Biochemist: The target is an SCO family protein from Pseudomonadota.

Target sequence: MTSQDNQPVNLADYRGKVVAVTFIYASCTDTCPILTALMVKVQQDLGSAFGSKIDFISITVDPERGTPDVLRQYAENFDLDLSGWAFLTGSPAAIHDVTQRYGVFVRKTATGDVDHTFLTSLIDANGSMRVQYLGYGFDPDEFRSDLLGLADE

Starting minibinder: QEILAERRRGNALFTVYTDKIVVDYDDGSRVVYELTIRPDTIKLLMRRPPRDPEYIMEILKEVLDRRRRNR

Structure prediction before any mutation:
Amino acid sequence: MTSQDNQPVNLADYRGKVVAVTFIYASCTDTCPILTALMVKVQQDLGSAFGSKIDFISITVDPERGTPDVLRQYAENFDLDLSGWAFLTGSPAAIHDVTQRYGVFVRKTATGDVDHTFLTSLIDANGSMRVQYLGYGFDPDEFRSDLLGLADE
Amino acid sequence: QEILAERRRGNALFTVYTDKIVVDYDDGSRVVYELTIRPDTIKLLMRRPPRDPEYIMEILKEVLDRRRRNR
Repeated sequence: MTSQDNQPVNLADYRGKVVAVTFIYASCTDTCPILTALMVKVQQDLGSAFGSKIDFISITVDPERGTPDVLRQYAENFDLDLSGWAFLTGSPAAIHDVTQRYGVFVRKTATGDVDHTFLTSLIDANGSMRVQYLGYGFDPDEFRSDLLGLADE
Repeated sequence: QEILAERRRGNALFTVYTDKIVVDYDDGSRVVYELTIRPDTIKLLMRRPPRDPEYIMEILKEVLDRRRRNR
């Protein structure tokens, strides 16, 4: 997959860190901004653990419209710290493979809009999926506590 | 215990309770995942990867959407 800075990113490179993986699309105007803003707050509350022990990954479910430049613009709308947060795109086949592995359902409507599962997954330092949050209303304090708990293992 | 949803997909039966999802495979094996169900979120705890993550997320999304409508 390819980051918002046009750099190749392999999920296997995150071994040794806890990773929160979420799925977005850049034209999502209501729910995706809520999830991203929640993660920005948690990024701040993690302090020095963020970028050292804990990284975030946001993956587009719509790679045809979610180019690196589009993802960078999406991230800039939130005034977030990209040093430990990657926004990823890729070929349609690569995105399909990762969405299947995580259990993300993706449907394009007749108008070309994207309907997808709102899923946030916590991956431990060994690359094992440990927790999944389905939906957009999860508690940021619980999210932070789960991340730190996995990082302290 | 209350069944919130029950669906057959592929070679398995998926049964959602208030605190867990049970997957009964046709080969006789059984897997259980702990759930925490909240108004806007379902939290799933994993000790091992599911064989059918897409089916699990599908039925859990139906449960979450139904509970939102009934609030």

Structural biologist: Every structure and outcome here is a computed prediction, untested by experiment.

Biochemist: The first round swaps L45E in the binder. What happens?

Structural biologist: Computed binding goes up, and this becomes the incumbent. On the binder's fifth strand, leucine rests against the target's V131, whereas glutamate only grazes V131 and R130. Elsewhere, the binder's P53 and E58 gain contact with the target's R101 and F105, while its T41 leaves the target's Y133. The benefit may come from this resettling, since position 45 itself touches less.

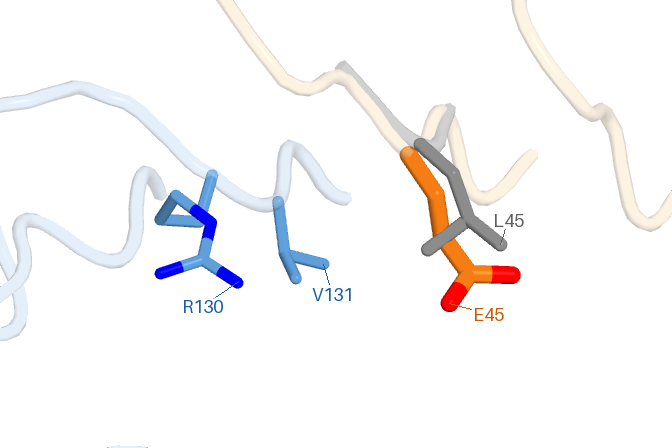
L45E beside the target's R130 and V131, with the old side chain gray, the new one orange and target residues blue. These views use one predicted model apiece and draw its polar contacts as dashes; the description keeps to bonds found in a majority of the models.

Biochemist: What about R68Q, on the binder's helix?

Structural biologist: It is predicted to be neutral, so the incumbent stays. Arginine just brushes the target's Y136, and glutamine finds no lasting partner. The binder's P53 also loses the target's R101, apparently at little cost.

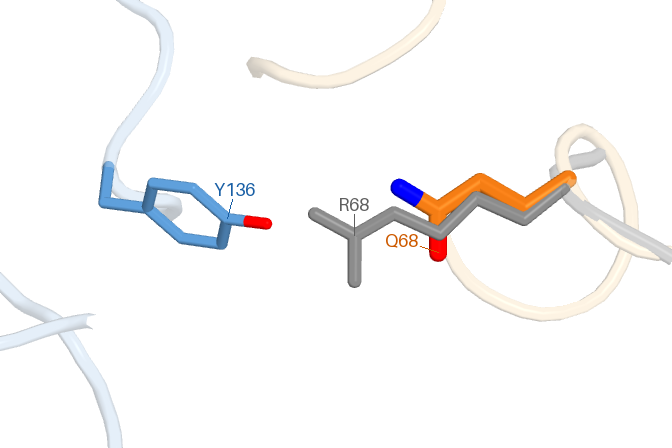
R68Q with the target's Y136.

Biochemist: And K61F, on the same helix?

Structural biologist: Computed binding holds steady, and the swap is not kept. Lysine skims the target's L134, while phenylalanine lies against both L134 and F105. The binder's E58 also gains a salt bridge to the target's R107. An aromatic ring suits those nonpolar neighbors, yet the added contacts bring no clear gain.

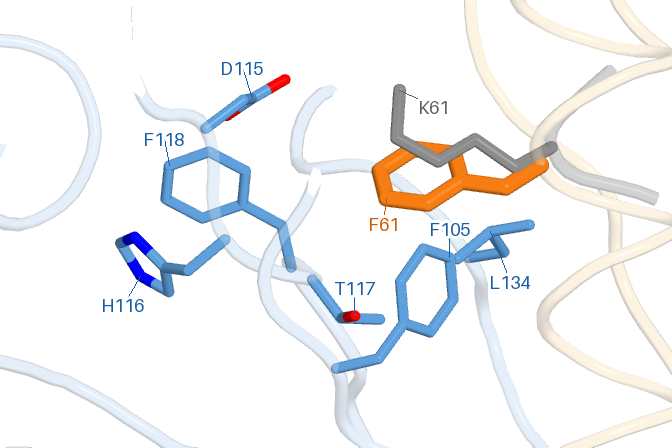
K61F among the target's F105, H116, F118 and L134.

Biochemist: How does the charge reversal E58K fare?

Structural biologist: It comes out neutral in the prediction, leaving the incumbent in place. Glutamate leans on the target's F105 from the helix, but lysine makes no consistent contact, and the binder's P53 again leaves the target's R101. Both contacts seem dispensable.

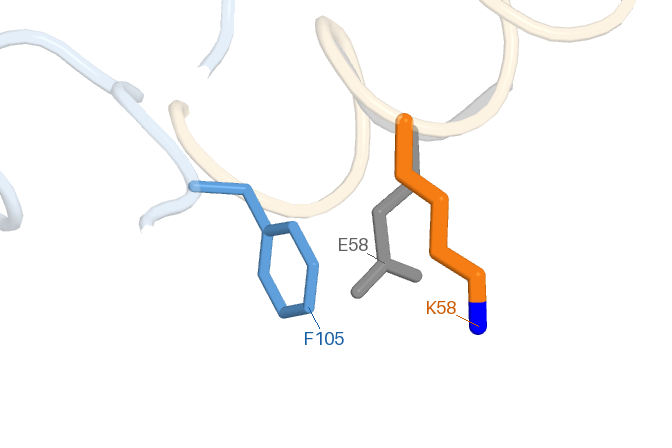
E58K with the target's F105.

Biochemist: What does K43P do in the fifth strand?

Structural biologist: It is predicted to be severely deleterious and is dropped. Lysine lays its hydrocarbon stem along the target's V131 and Y133, and its charged tip forms salt bridges with E142 and D146. With proline, the binder cannot be placed reliably. Proline has neither the reach nor the charge, and its missing backbone NH probably disturbs the strand as well.

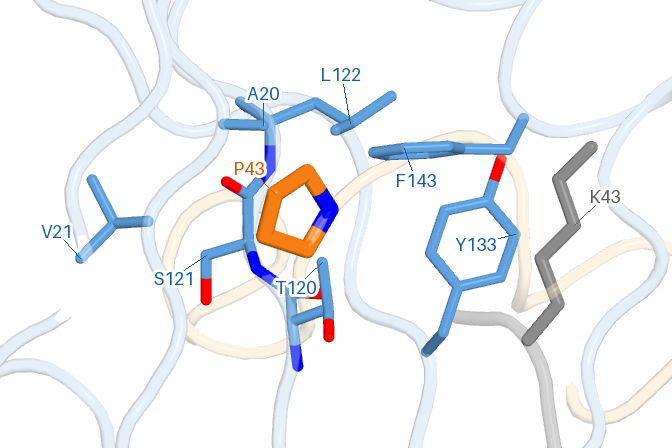
K43P laid onto the earlier design's pose, near the target's L122, Y133 and F143.

Biochemist: And next door, L44E?

Structural biologist: Computed binding falls sharply, so leucine stays. Either residue makes a backbone hydrogen bond with the target's Q132, and the only loss is the binder's P53 against the target's R101, which also happens in neutral rounds. The contacts don't explain the drop. Perhaps leucine occupies a sheltered spot where a charge is costly.

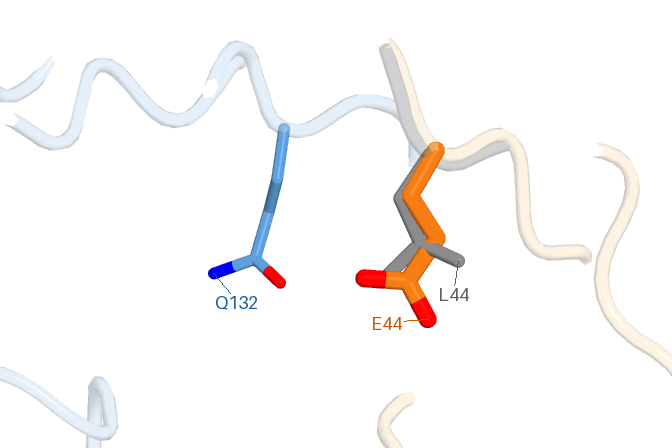
L44E with the target's Q132.

Biochemist: What comes of R38K+L44E+P53K?

Structural biologist: The trio is predicted to diminish binding greatly and is discarded. In the incumbent, the binder's R38, on the fourth strand, forms a salt bridge with the target's E142, its L44 pairs with the target's Q132, and its helix residue P53 touches the target's R101. The variant has no dependable placement. L44E is very damaging alone, so this says little about the other swaps.

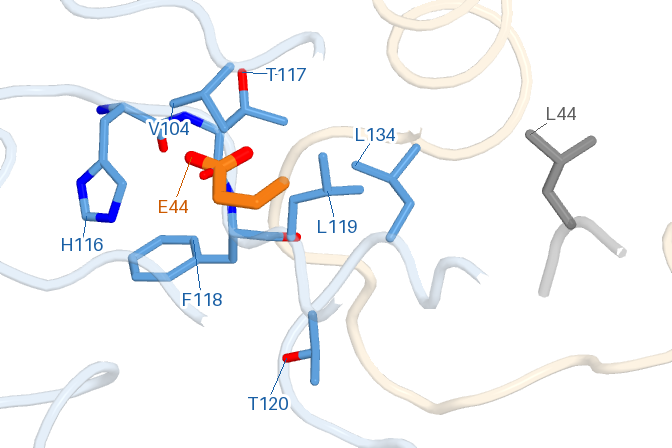
L44E laid onto the earlier design's pose, near the target's V104, L119 and L134.

Biochemist: Back on the helix, what about E54Q?

Structural biologist: That is predicted to boost binding, giving a new incumbent. Glutamate hovers at the edge of the target's Q100, G103, V104 and F105. Glutamine settles against Q100, G103 and F105, although the binder's P53 loses the target's R101. An uncharged amide can donate hydrogen bonds and is easier to bury than a carboxylate, which plausibly suits this loop's exposed backbone.

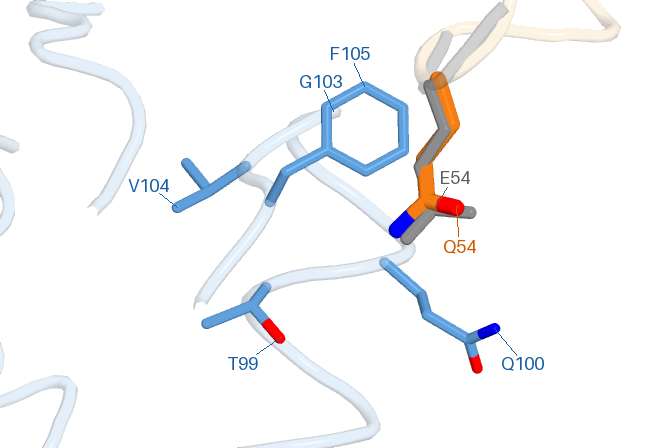
E54Q beside the target's Q100, G103, V104 and F105.

Biochemist: How about P49E, in a binder loop?

Structural biologist: No real change in binding is predicted, and it isn't carried forward. Proline has no regular partner, whereas glutamate reaches the target's R101 and forms a salt bridge, and the binder's P53 regains R101 too. Water may compete for this charge pair, leaving little net reward.

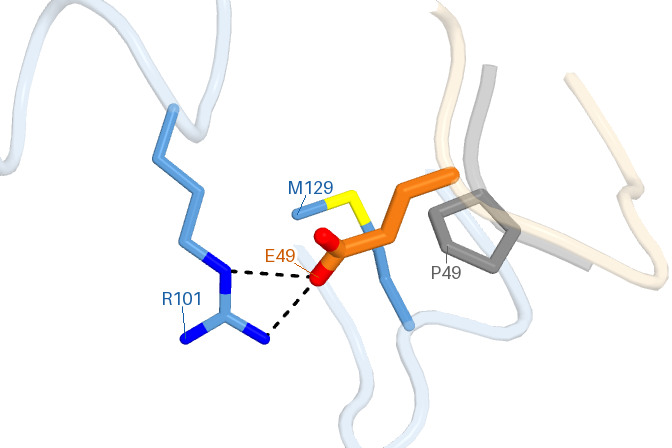
P49E with the target's R101 and M129.

Biochemist: What is the result for T41R+K43Y+L60K?

Structural biologist: Computed binding plunges, and the incumbent stands. Beforehand, the binder's T41 sits against the target's F138, its K43 bridges to the target's E142 and D146, and its L60 lightly touches the target's L134 from the helix. Afterward, no trustworthy arrangement emerges. Tyrosine cannot replace lysine's charge, but the bulky arginine or the new lysine on the helix could also be responsible.

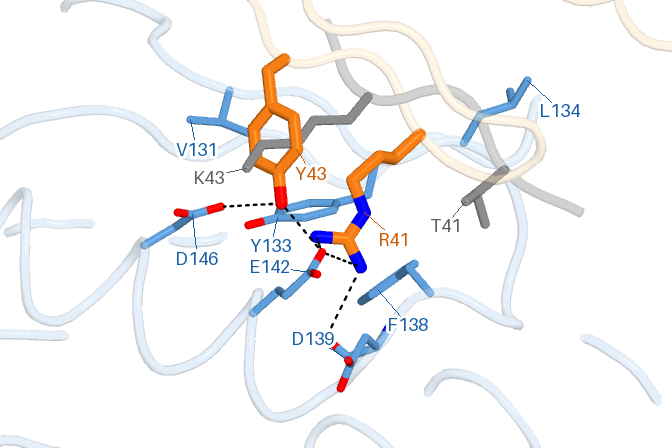
T41R and K43Y near the target's Y133, F138, E142 and D146.

Biochemist: And K43N+Q54L+L64M?

Structural biologist: The prediction is strongly deleterious, so none is kept. The swaps replace the binder's salt-bridging K43, its Q54 against the target's G103 loop, and its L64 against the target's L134, and the complex becomes too uncertain to read new contacts. Asparagine is short and uncharged, so losing lysine is again a suspect, though this round cannot separate the causes.

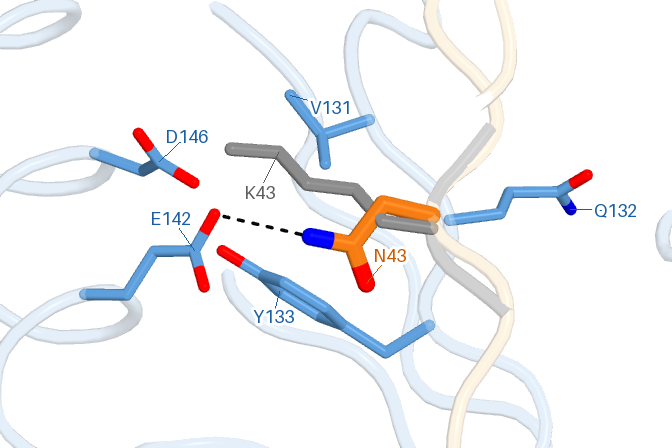
K43N with the target's V131, Y133, E142 and D146.

Biochemist: Where does T41S+M46V+K61Q land?

Structural biologist: It is predicted to be beneficial and takes over as the incumbent. Serine keeps threonine's contact with the target's F138 and adds G137. Valine, at the strand's other end, gives up methionine's contact with the target's Q132 but still meets M129 and R130, retaining the backbone bond to R130. Glutamine rests on the target's F105, where lysine only skimmed L134.

The binder's D40 also gains a backbone hydrogen bond to the target's G137, and its Q54 and M57 reach the target's V104 and F105. Its K43 lies less closely against the target's E142 but keeps the salt bridge. Smaller strand residues may permit a snugger fit, though no single swap can take the credit.

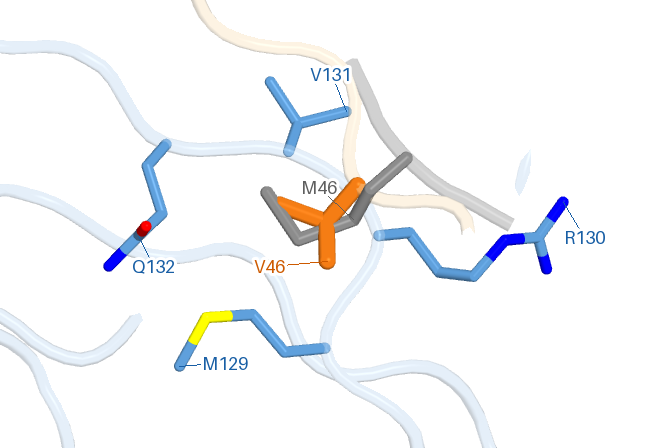
M46V alongside the target's M129, R130, V131 and Q132.

Biochemist: What follows from R38H+P53S+Q54H?

Structural biologist: Computed binding goes down, and the set is rejected. At binder position 38, the salt bridge to the target's E142 becomes a hydrogen bond. Serine trades proline's contacts with the target's R101 and G103 for a hydrogen bond to Y102's backbone. Histidine 54 only grazes the target's G103, whereas glutamine nestles into that loop and bonds to V104's backbone.

The binder's R48 and P49 pick up the target's M129, but its D40 and S41 leave the target's G137, and its M57 leaves F105. The weaker charge pairing and looser fit probably outweigh the gains, with the blame unassigned.

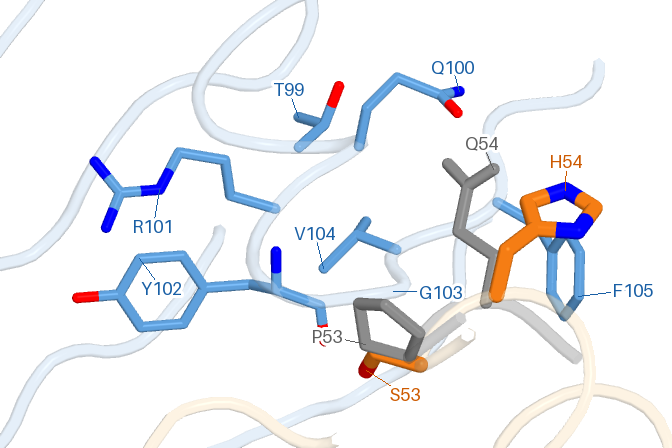
Q54H and P53S beside the target's R101, Y102, G103 and V104.

Biochemist: What about S41W+I42Y+L44S, all in the fifth strand?

Structural biologist: They are predicted to diminish binding drastically, and the incumbent remains. The binder's S41 fits against the target's G137 and F138, while its I42 and L44 make backbone bonds with the target's L134 and Q132. The variant finds no convincing position. Large rings might crowd the strand pairing, and serine lacks leucine's nonpolar bulk, but these effects are not isolated.

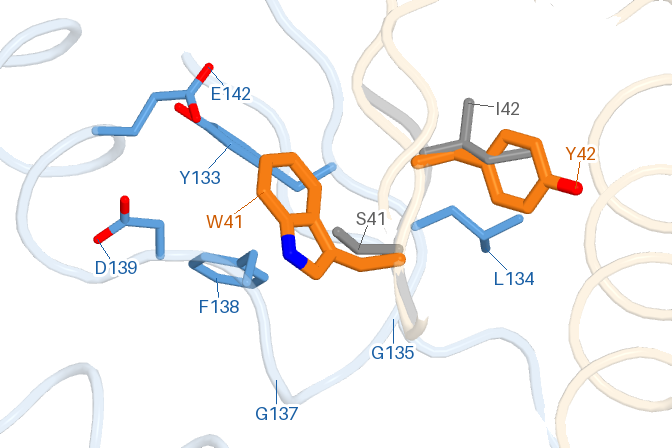
S41W and I42Y near the target's Y133, L134, G137 and F138.

Biochemist: How does D65F do on the helix?

Structural biologist: A large loss of binding is predicted, so aspartate stays. It forms a salt bridge with the target's R107, while phenylalanine has no stable partner. The binder's D40 also loses its bond to the target's G137, and its P53 and Q54 leave the target's G103. Changes that distant suggest the charge pair helps hold the whole binder in position.

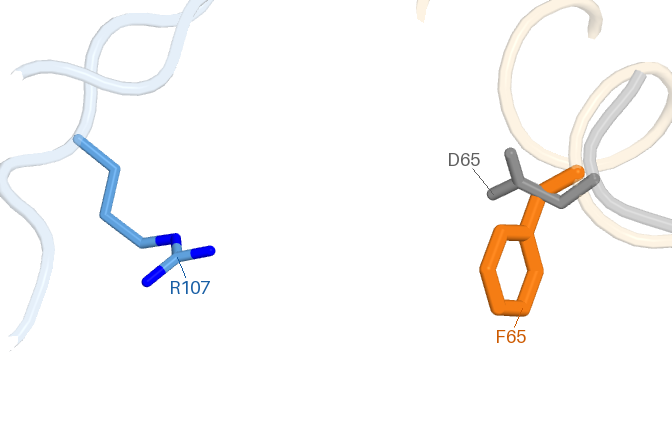
D65F with the target's R107.

Biochemist: And L44W?

Structural biologist: Computed binding drops steeply, and the swap is set aside. Tryptophan preserves leucine's backbone bond and contact with the target's Q132, even adding a hydrogen bond. However, the binder's M57 loses the target's Q132 and L134, and its Q54 loses V104. The ring may wedge the helix away. Together with the glutamate and serine variants, this suggests a space suited to a medium-sized nonpolar residue.

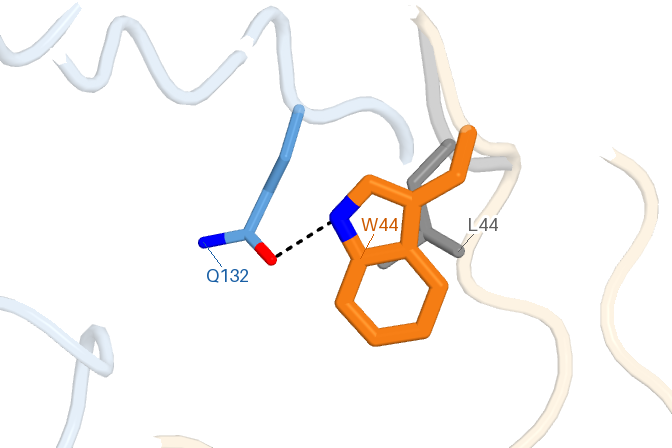
L44W with the target's Q132.

Biochemist: Which design is best overall?

Structural biologist: The one carrying T41S+L45E+M46V+E54Q+K61Q. Its predicted binding is far better than the starting design's, and its interface is modelled with confidence.

Final sequence: QEILAERRRGNALFTVYTDKIVVDYDDGSRVVYELTIRPDSIKLEVRRPPRDPQYIMEILQEVLDRRRRNR

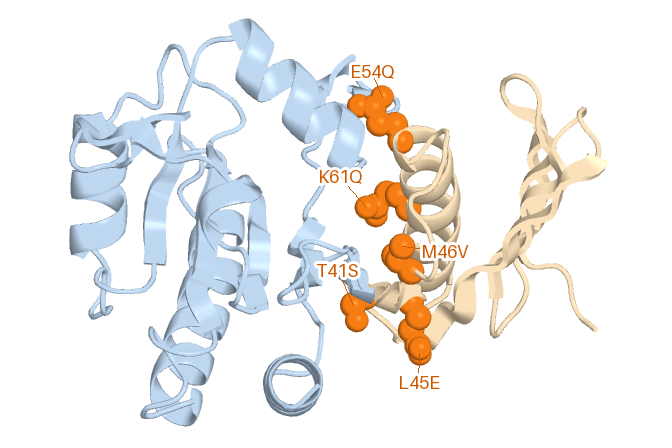
The final complex, with the target pale blue, the binder pale orange and side chains that differ from the start as orange spheres.

Biochemist: So what does this target want from a binder?

Structural biologist: The predictions favor a strand whose backbone, at binder positions 40, 42, 44 and 46, pairs with the target's G137, L134, Q132 and R130. Along it, they favor lysine at 43 for the target's E142 and D146, leucine at 44, and probably a small residue at 41. The binder's R38 supplies another positive charge for the target's E142.

On the binder's helix, they favor glutamine at 54 against the target's G103 loop and aspartate at 65 facing its R107. Nonpolar M57 and L64 cover the target's L134, though neither is tested alone. Binder positions 49, 58, 61 and 68 appear more forgiving.

The changes to avoid are proline or loss of charge at 43, charge or extra bulk at 44, and an aromatic replacement for the acid at 65. Added contacts alone do not reliably raise predicted binding, especially when they come at the expense of the fit elsewhere.